Mutating a nanobody against a Caulobacter DUF4214 protein

The target is a DUF4214 domain-containing protein from an unclassified Caulobacter, and the sequence shown may be just one domain of it. The site is a mostly helical surface that mixes charged and hydrophobic side chains. The binder is a 126-residue nanobody. All structures and binding outcomes here are computed predictions, and none comes from an assay.

Target sequence: MTAGDRFIQSAPLKARFRDAHERRAYQRALEVARRIVDDPSLLEKGRAFLDRFVKDDPRQRRGYALWIETLRLEPEQVVRLLIADDEQGAFLRETAPVFTTISPDMARQLTSRSA

Starting binder: EVQLQASGGGLVQAGGSLRLSCAASGRTSSVKDVAWFRQAPGKEREFVTAIGTLGLTTSYTDSVKGRFTISRDNAKNTVYLEMNSLKPEDTAVYYCATTRIVGSRISRSEEDYDYWGQGTQVTVSS

Structure prediction before any mutation:
Amino acid sequence: MTAGDRFIQSAPLKARFRDAHERRAYQRALEVARRIVDDPSLLEKGRAFLDRFVKDDPRQRRGYALWIETLRLEPEQVVRLLIADDEQGAFLRETAPVFTTISPDMARQLTSRSA
Amino acid sequence: EVQLQASGGGLVQAGGSLRLSCAASGRTSSVKDVAWFRQAPGKEREFVTAIGTLGLTTSYTDSVKGRFTISRDNAKNTVYLEMNSLKPEDTAVYYCATTRIVGSRISRSEEDYDYWGQGTQVTVSS
């Protein structure tokens, strides 16, 4: 059992969703969080993604500002914000940079295991 | 153009408290990270504390940790510095300053701050 698996088992998770789309998006975020706990260097990929995207955007949008500031935090704090059941967590998930790739097959498996 | 107004300074006895405010006006959407610096007589200006644009991150110089608390109210475009357990060595002119961009780190270097307020005097007597 990895550190990421233990983190997910112990974390307060979002349990209620408007629809299946929202639930699948949350399950993908949980897998991203699990992988970041197991390999914090994935956060550097997100920072690189933001640096590149900010160069191409003439304004620093709210999602960018929130993520740039969030990535100042320690890895465990970052992932707790990402999976939080609140408005900020929902916005972070909606605007997240690419940290790692989740295959469609894995995303479907994560959804079937949510119960 | 951003104008910063620092206020709330005064004379207080050692062990006392003060609350400083840094109110932004003008193009307030340009106000990002906010820091307090201070300058005692005959000394160079030094970093005291800073708060990130969205209030998620803070930074404190070691001599004020546990005694000072920075916060911000973005709806009022104002940053606050609660100063408790004040000591005579806290006597200085306190300046607030802001960056125009959210960077990967909160800067403690005054040259990274784009807009500066006029200072407010804090005097702590024994």

Residues are numbered sequentially along each chain, without an antibody numbering scheme. In the starting model, the binder's CDR2 residues Thr53, Leu54, Leu56 and Thr57 make backbone hydrogen bonds to target Glu69. Target Arg72 forms a salt bridge with binder Asp33 in CDR1 and also meets Thr57 and the CDR3 residues Gly103 and Ile106. Every mutation is in the binder, and each mutant is built on and compared with the incumbent, the best design so far.

Mutant 1. If Leu56→Arg and Gly103→Leu are engineered into this binder, the target is predicted to find it a far looser partner. In the incumbent, Leu56 rests against target Glu69 and Thr70, and the backbone of Gly103 hydrogen-bonds to target Arg72. The mutant cannot be placed reliably, so its contacts are unknown. Adding charge at one position or bulk at the other could be responsible.

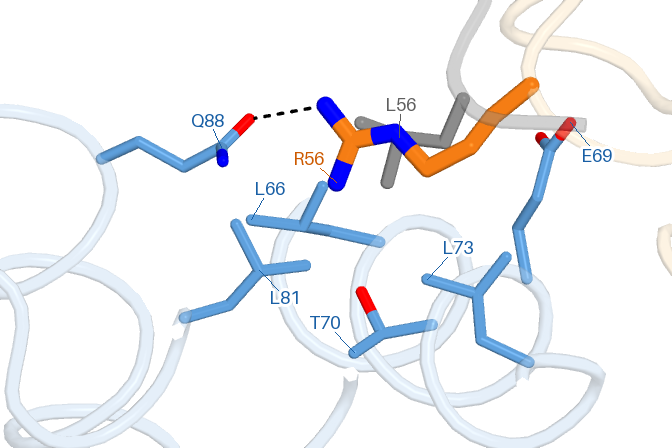
Leu56→Arg near target Leu66, Glu69, Thr70 and Leu81, with the old side chain in gray, the new one in orange and target residues in blue. Dashes in these pictures mark polar contacts in a single prediction; the text follows the consensus of the predictions, so the two can differ.

Mutant 2. The predicted consequence of Leu54→Tyr and Leu56→Asn is greatly weakened binding. These CDR2 leucines supply nonpolar contact, Leu54 with target Leu66 and Leu56 with target Glu69 and Thr70. The model finds no trustworthy arrangement for the mutant, and this pair alone cannot tell us which mutation matters more.

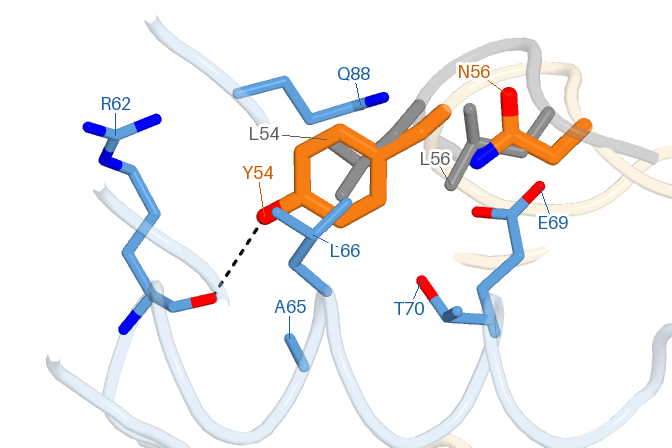
Leu54→Tyr and Leu56→Asn beside target Ala65, Leu66, Glu69 and Thr70.

Mutant 3. From what the model says, combining Lys32→Ser, Leu54→Lys, Val102→Ala and Ser104→Asn likely enhances binding. Lys54 keeps the backbone bond to target Glu69 and lies against target Ala65 as well as Leu66, plausibly using the hydrocarbon part of its side chain. Ala102 only grazes target Ile68, where valine sat firmly, while binder Ile101 gains contact with target Arg61. Position 104 remains peripheral, and position 32 has no lasting contact before or after. No single mutation can take the credit, and all four carry forward in the new incumbent.

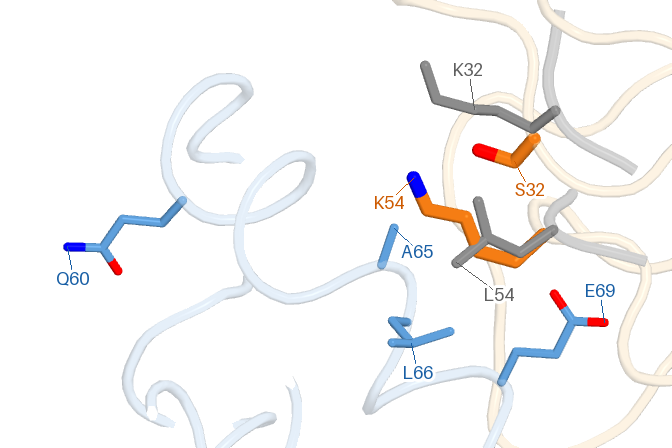
Leu54→Lys and Lys32→Ser with target Gln60, Ala65, Leu66 and Glu69.

Mutant 4. With Leu56→Phe in place, the binder is predicted to fall far short of the incumbent. Leucine here touches target Leu66, Glu69 and Thr70. The ring gives up Thr70 and reaches target Leu73 and Gln88, keeping the backbone bond to Glu69. Meanwhile, binder Thr57 loses its packing against target Glu69, and binder Ile101 its contact with target Arg61. The larger side chain seems to unsettle the rest of the interface, so hydrophobicity alone is not enough here.

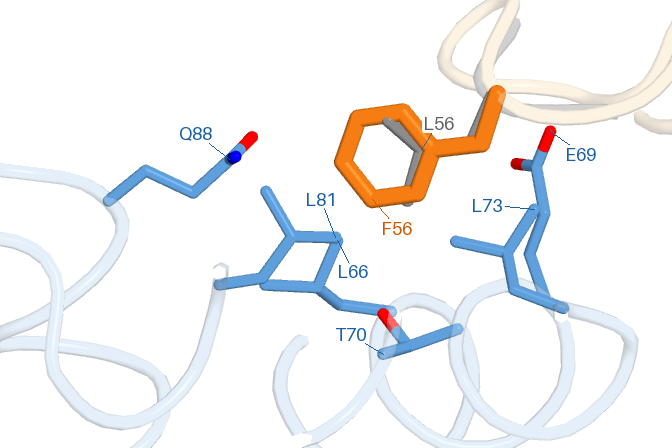
Leu56→Phe among target Leu66, Glu69, Thr70, Leu73 and Gln88.

Mutant 5. If Thr53→Ala is introduced, the target is expected to find the binder an essentially unchanged partner. This CDR2 residue bonds to target Glu69 through its backbone, which alanine does equally well. The threonine side chain appears dispensable, but with nothing gained the incumbent keeps it.

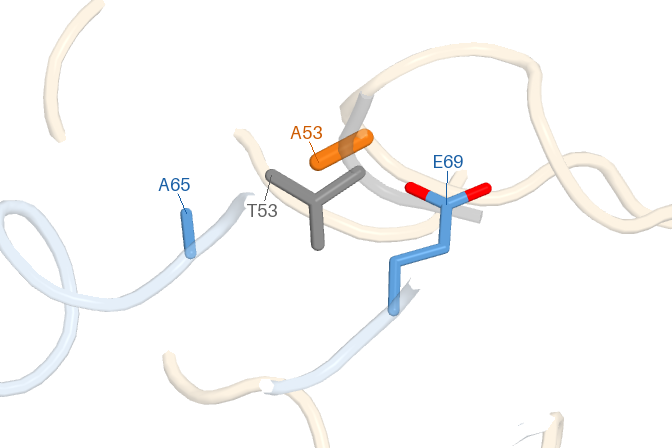
Thr53→Ala next to target Ala65 and Glu69.

Mutant 6. For Gly52→Lys, Arg100→Tyr, Gly103→Ala and Asn104→Trp together, the computed consequence is much weaker binding. In the incumbent, Gly52 skims target Glu69 and Arg72, Arg100 sits near the like charge of target Arg61, Gly103 bonds to Arg72, and Asn104 brushes target Arg47 and Arg72. No dependable complex emerges for the mutant. Any relief of charge repulsion may be outweighed by crowding from lysine or tryptophan, though the cause is not isolated.

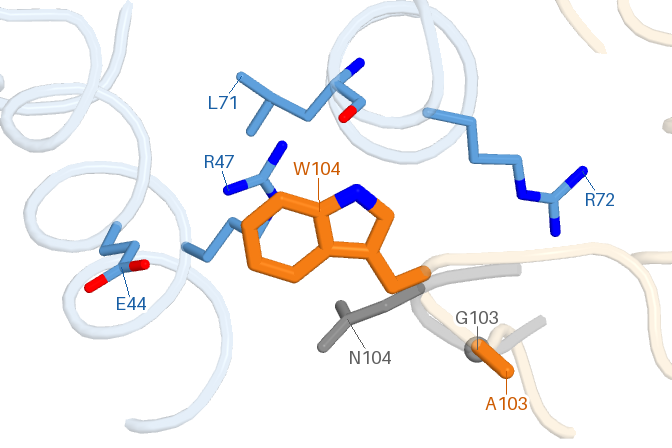
Asn104→Trp and Gly103→Ala, laid onto the incumbent's pose, near target Glu44, Arg47, Leu71 and Arg72.

Mutant 7. According to the model, pairing Gly103→Ala with Arg105→Gln likely improves binding. Ala103 retains the backbone bond to target Arg72, and position 105 still only skirts that residue. Elsewhere, binder Thr53, Ile101 and Ala102 gain contact with target Ala65, Pro58 and Arg61, respectively. Binder Gly55 loses a backbone bond to target Glu69, and binder Leu56 leaves target Leu66. Alanine may stiffen CDR3, and glutamine removes a positive charge near an arginine-rich surface, but their contributions cannot be separated. Both join the incumbent.

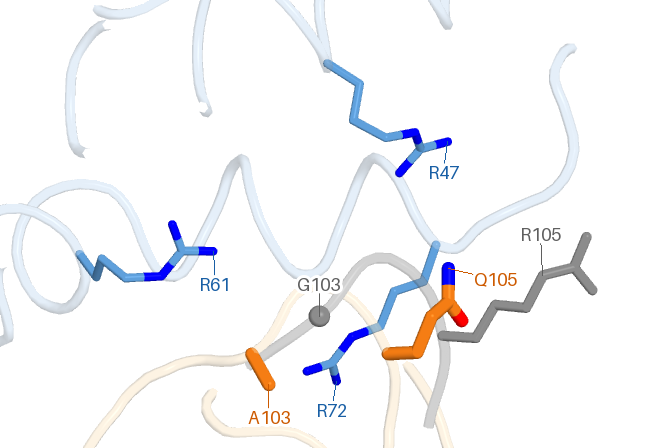
Gly103→Ala and Arg105→Gln with target Arg47, Arg61 and Arg72.

Mutant 8. Carrying Gly55→Tyr, the binder is predicted to underperform the incumbent by a wide margin. Gly55 makes only glancing contact with target Glu69, yet the mutant has no reliable bound position. Glycine needs little room and permits backbone angles that other residues resist. Either property could matter in the middle of a loop whose backbone grips Glu69.

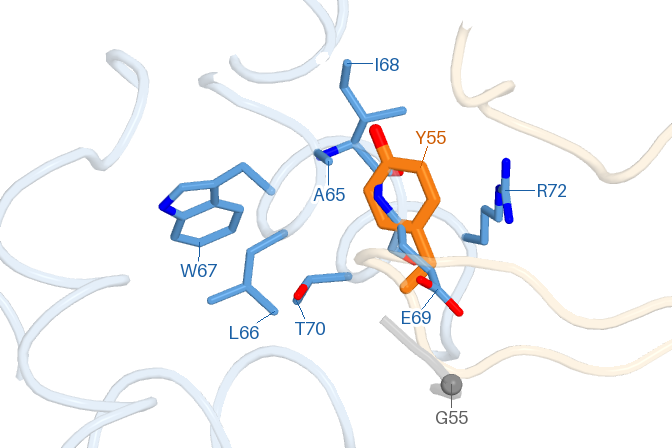
Gly55→Tyr, superimposed on the incumbent's pose, beside target Ala65, Leu66, Ile68, Glu69 and Arg72.

Mutant 9. If Thr57→Tyr, Ile101→Ala, Ala103→Leu and Ile106→Met are built in, the target is predicted to hold the binder far more loosely. Thr57 normally hydrogen-bonds to target Glu69 and Arg72 and nestles against target Leu73. Ile101 covers target Pro58 and Arg61, Ala103 bonds to Arg72, and Ile106 lies at its fringe. The mutant's placement is too uncertain to interpret. Losing the small, well-connected threonine is one plausible cause among several.

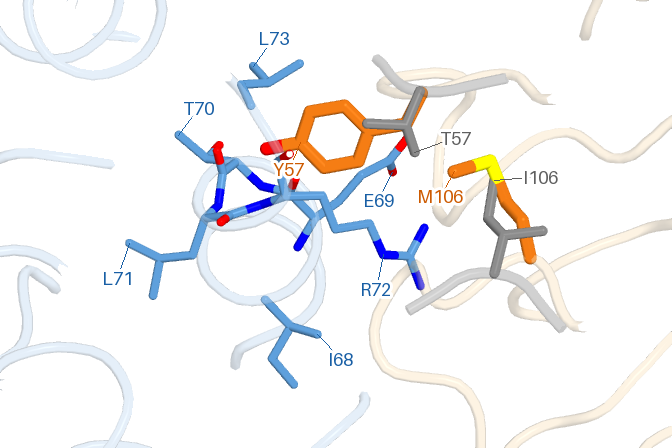
Thr57→Tyr and Ile106→Met, overlaid on the incumbent's pose, with target Ile68, Glu69, Arg72 and Leu73.

Mutant 10. The expected consequence of Ser29→Tyr, Gly55→His, Ile101→Leu and Ile106→Leu is sharply weakened binding. In the incumbent, Ser29 in CDR1 makes a backbone bond to target Arg62, while the other three positions lie as just described. The model cannot settle on a complex. Replacing Gly55 with a ring echoes mutant 8 and might suffice to explain this, so we learn little about the other mutations.

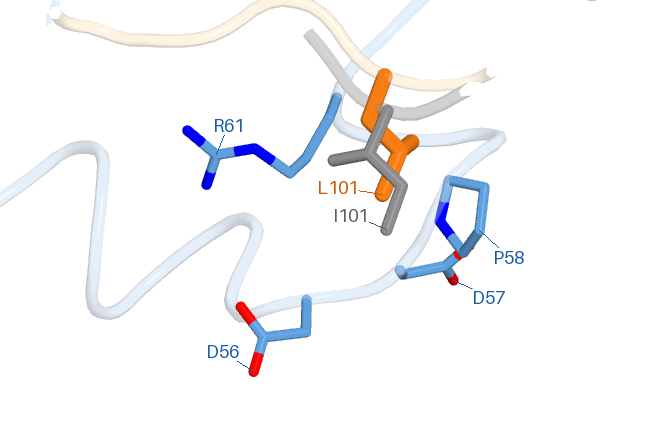
Ile101→Leu, laid onto the incumbent's pose, near target Asp56, Asp57, Pro58 and Arg61.

Mutant 11. The model indicates that Lys54→Tyr likely strengthens binding. Tyrosine keeps lysine's contacts with target Ala65 and Leu66 and its backbone bond to target Glu69. Binder Leu56 now reaches target Leu81, while binder Thr53 loses touch with target Ala65. A broad ring may cover this nonpolar patch better than a flexible, charged chain. Tyr54 enters the incumbent, and its gain here casts suspicion on Asn56 in mutant 2, although the backgrounds differ.

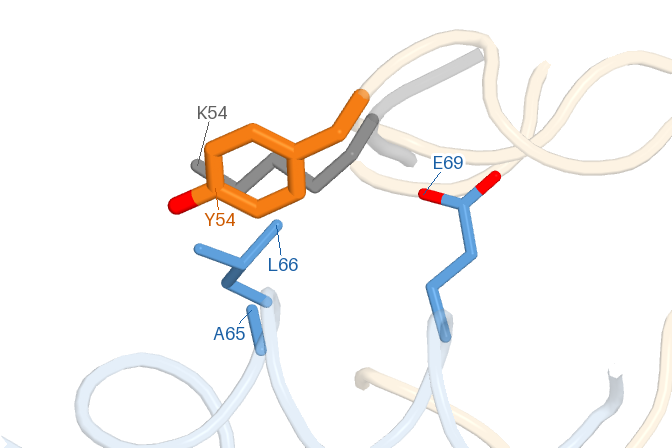
Lys54→Tyr beside target Ala65, Leu66 and Glu69.

Mutant 12. With Tyr54→Val and Asn104→Leu in place, the binder is computed to underperform the incumbent. Valine keeps tyrosine's partners and adds packing against target Glu69. Asn104, by now hydrogen-bonded to target Asp51, Arg61 and Arg72, loses those bonds as leucine settles against target Arg47, Leu50 and Ile68. Binder Ala102 also lets go of target Arg61 and Ala65. New contacts from binder Gly55, Leu56 and Ile106 do not compensate. The lost polar network may be costly, but so may the missing ring.

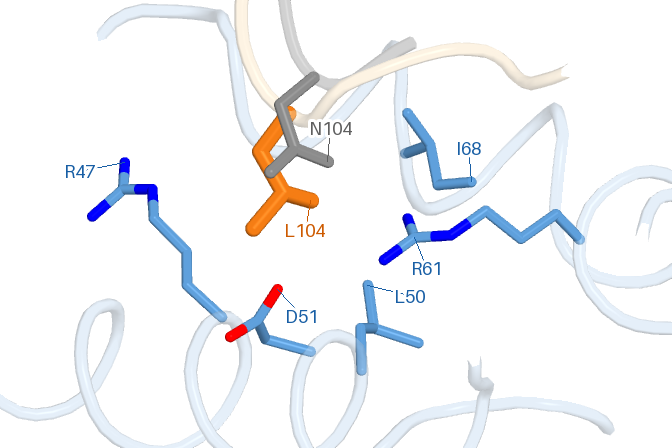
Asn104→Leu among target Arg47, Leu50, Asp51, Arg61 and Ile68.

Mutant 13. If Leu56→Asn is made on its own, the target is predicted to find the binder a looser partner. Asparagine still touches target Leu81 and hydrogen-bonds to target Gln88, but abandons leucine's contacts with target Glu69 and Thr70. Binder Thr57 also loses its hold on Glu69. Binder Thr53 and Tyr54 gain contacts with that glutamate, but binder Asp33 now sits near its like charge. Together with mutant 4, this suggests that leucine's shape and nonpolar character keep CDR2 seated.

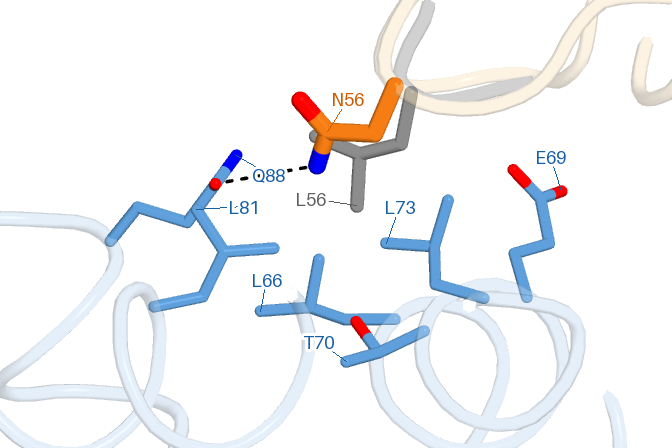
Leu56→Asn with target Glu69, Thr70, Leu81 and Gln88.

Mutant 14. For Thr53→Arg, Tyr54→Asn, Leu56→Ser and Ala102→Gln, the modelled consequence is a large loss of binding. The incumbent's Thr53 bonds to target Glu69, Tyr54 and Leu56 provide nonpolar cover, and Ala102 fits against target Arg61, Ala65 and Ile68. No credible bound arrangement is found for the mutant. Stripping nonpolar surface while enlarging two small residues offers several possible causes.

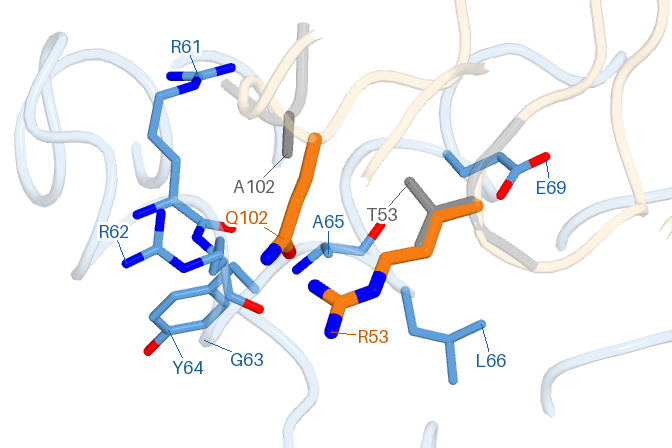
Ala102→Gln and Thr53→Arg, superimposed on the incumbent's pose, near target Arg61, Arg62, Ala65 and Glu69.

Mutant 15. From what the model says, Tyr54→Gln likely diminishes binding. Glutamine preserves the backbone bond to target Glu69 and the contact with target Leu66, but loses target Ala65. Binder Leu56 also withdraws from target Leu81. As with lysine, a slender chain with a polar tip seems to suit this patch less well than the ring.

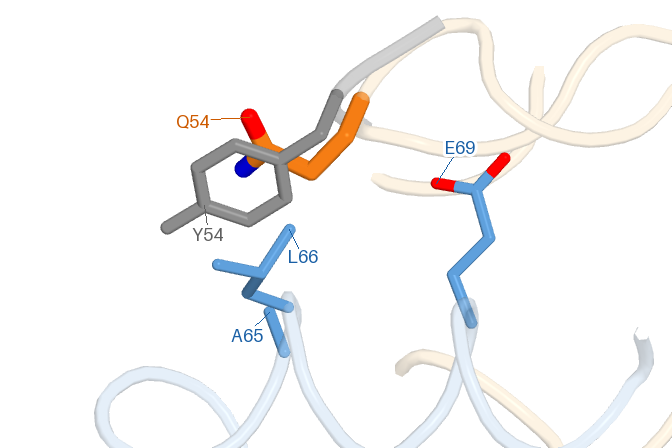
Tyr54→Gln next to target Ala65, Leu66 and Glu69.

The best design overall is mutant 11, which carries Lys32→Ser, Leu54→Tyr, Val102→Ala, Gly103→Ala, Ser104→Asn and Arg105→Gln relative to the start. It is predicted to bind far better than the starting nanobody, and its interface is modelled with confidence.

Final binder: EVQLQASGGGLVQAGGSLRLSCAASGRTSSVSDVAWFRQAPGKEREFVTAIGTYGLTTSYTDSVKGRFTISRDNAKNTVYLEMNSLKPEDTAVYYCATTRIAANQISRSEEDYDYWGQGTQVTVSS

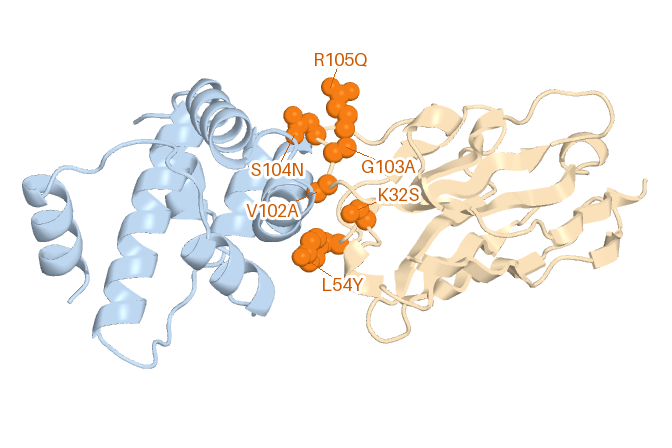
The whole final complex, with the target in pale blue, the binder in pale orange and side chains that differ from the start as orange spheres.

For this target, the predictions favor a CDR2 whose backbone wraps target Glu69. They prefer tyrosine at binder position 54 over target Ala65 and Leu66, glycine at 55, and leucine at 56 against target Thr70 and Leu81. Position 53 accepts threonine or alanine. Binder Thr57 and Asp33 provide polar partners for target Arg72, though neither is tested alone.

In CDR3, the favored arrangement has Ile101 against target Asp56 and Arg61, small alanines at 102 and 103, and Asn104 hydrogen-bonding to target Asp51, Arg61 and Arg72. That evidence comes from combined mutations and is less certain. The clearest things to avoid are tyrosine at binder position 55, phenylalanine or asparagine at 56, and lysine or glutamine in place of Tyr54. Each gives weaker predicted binding even though the substitute may make contacts of its own.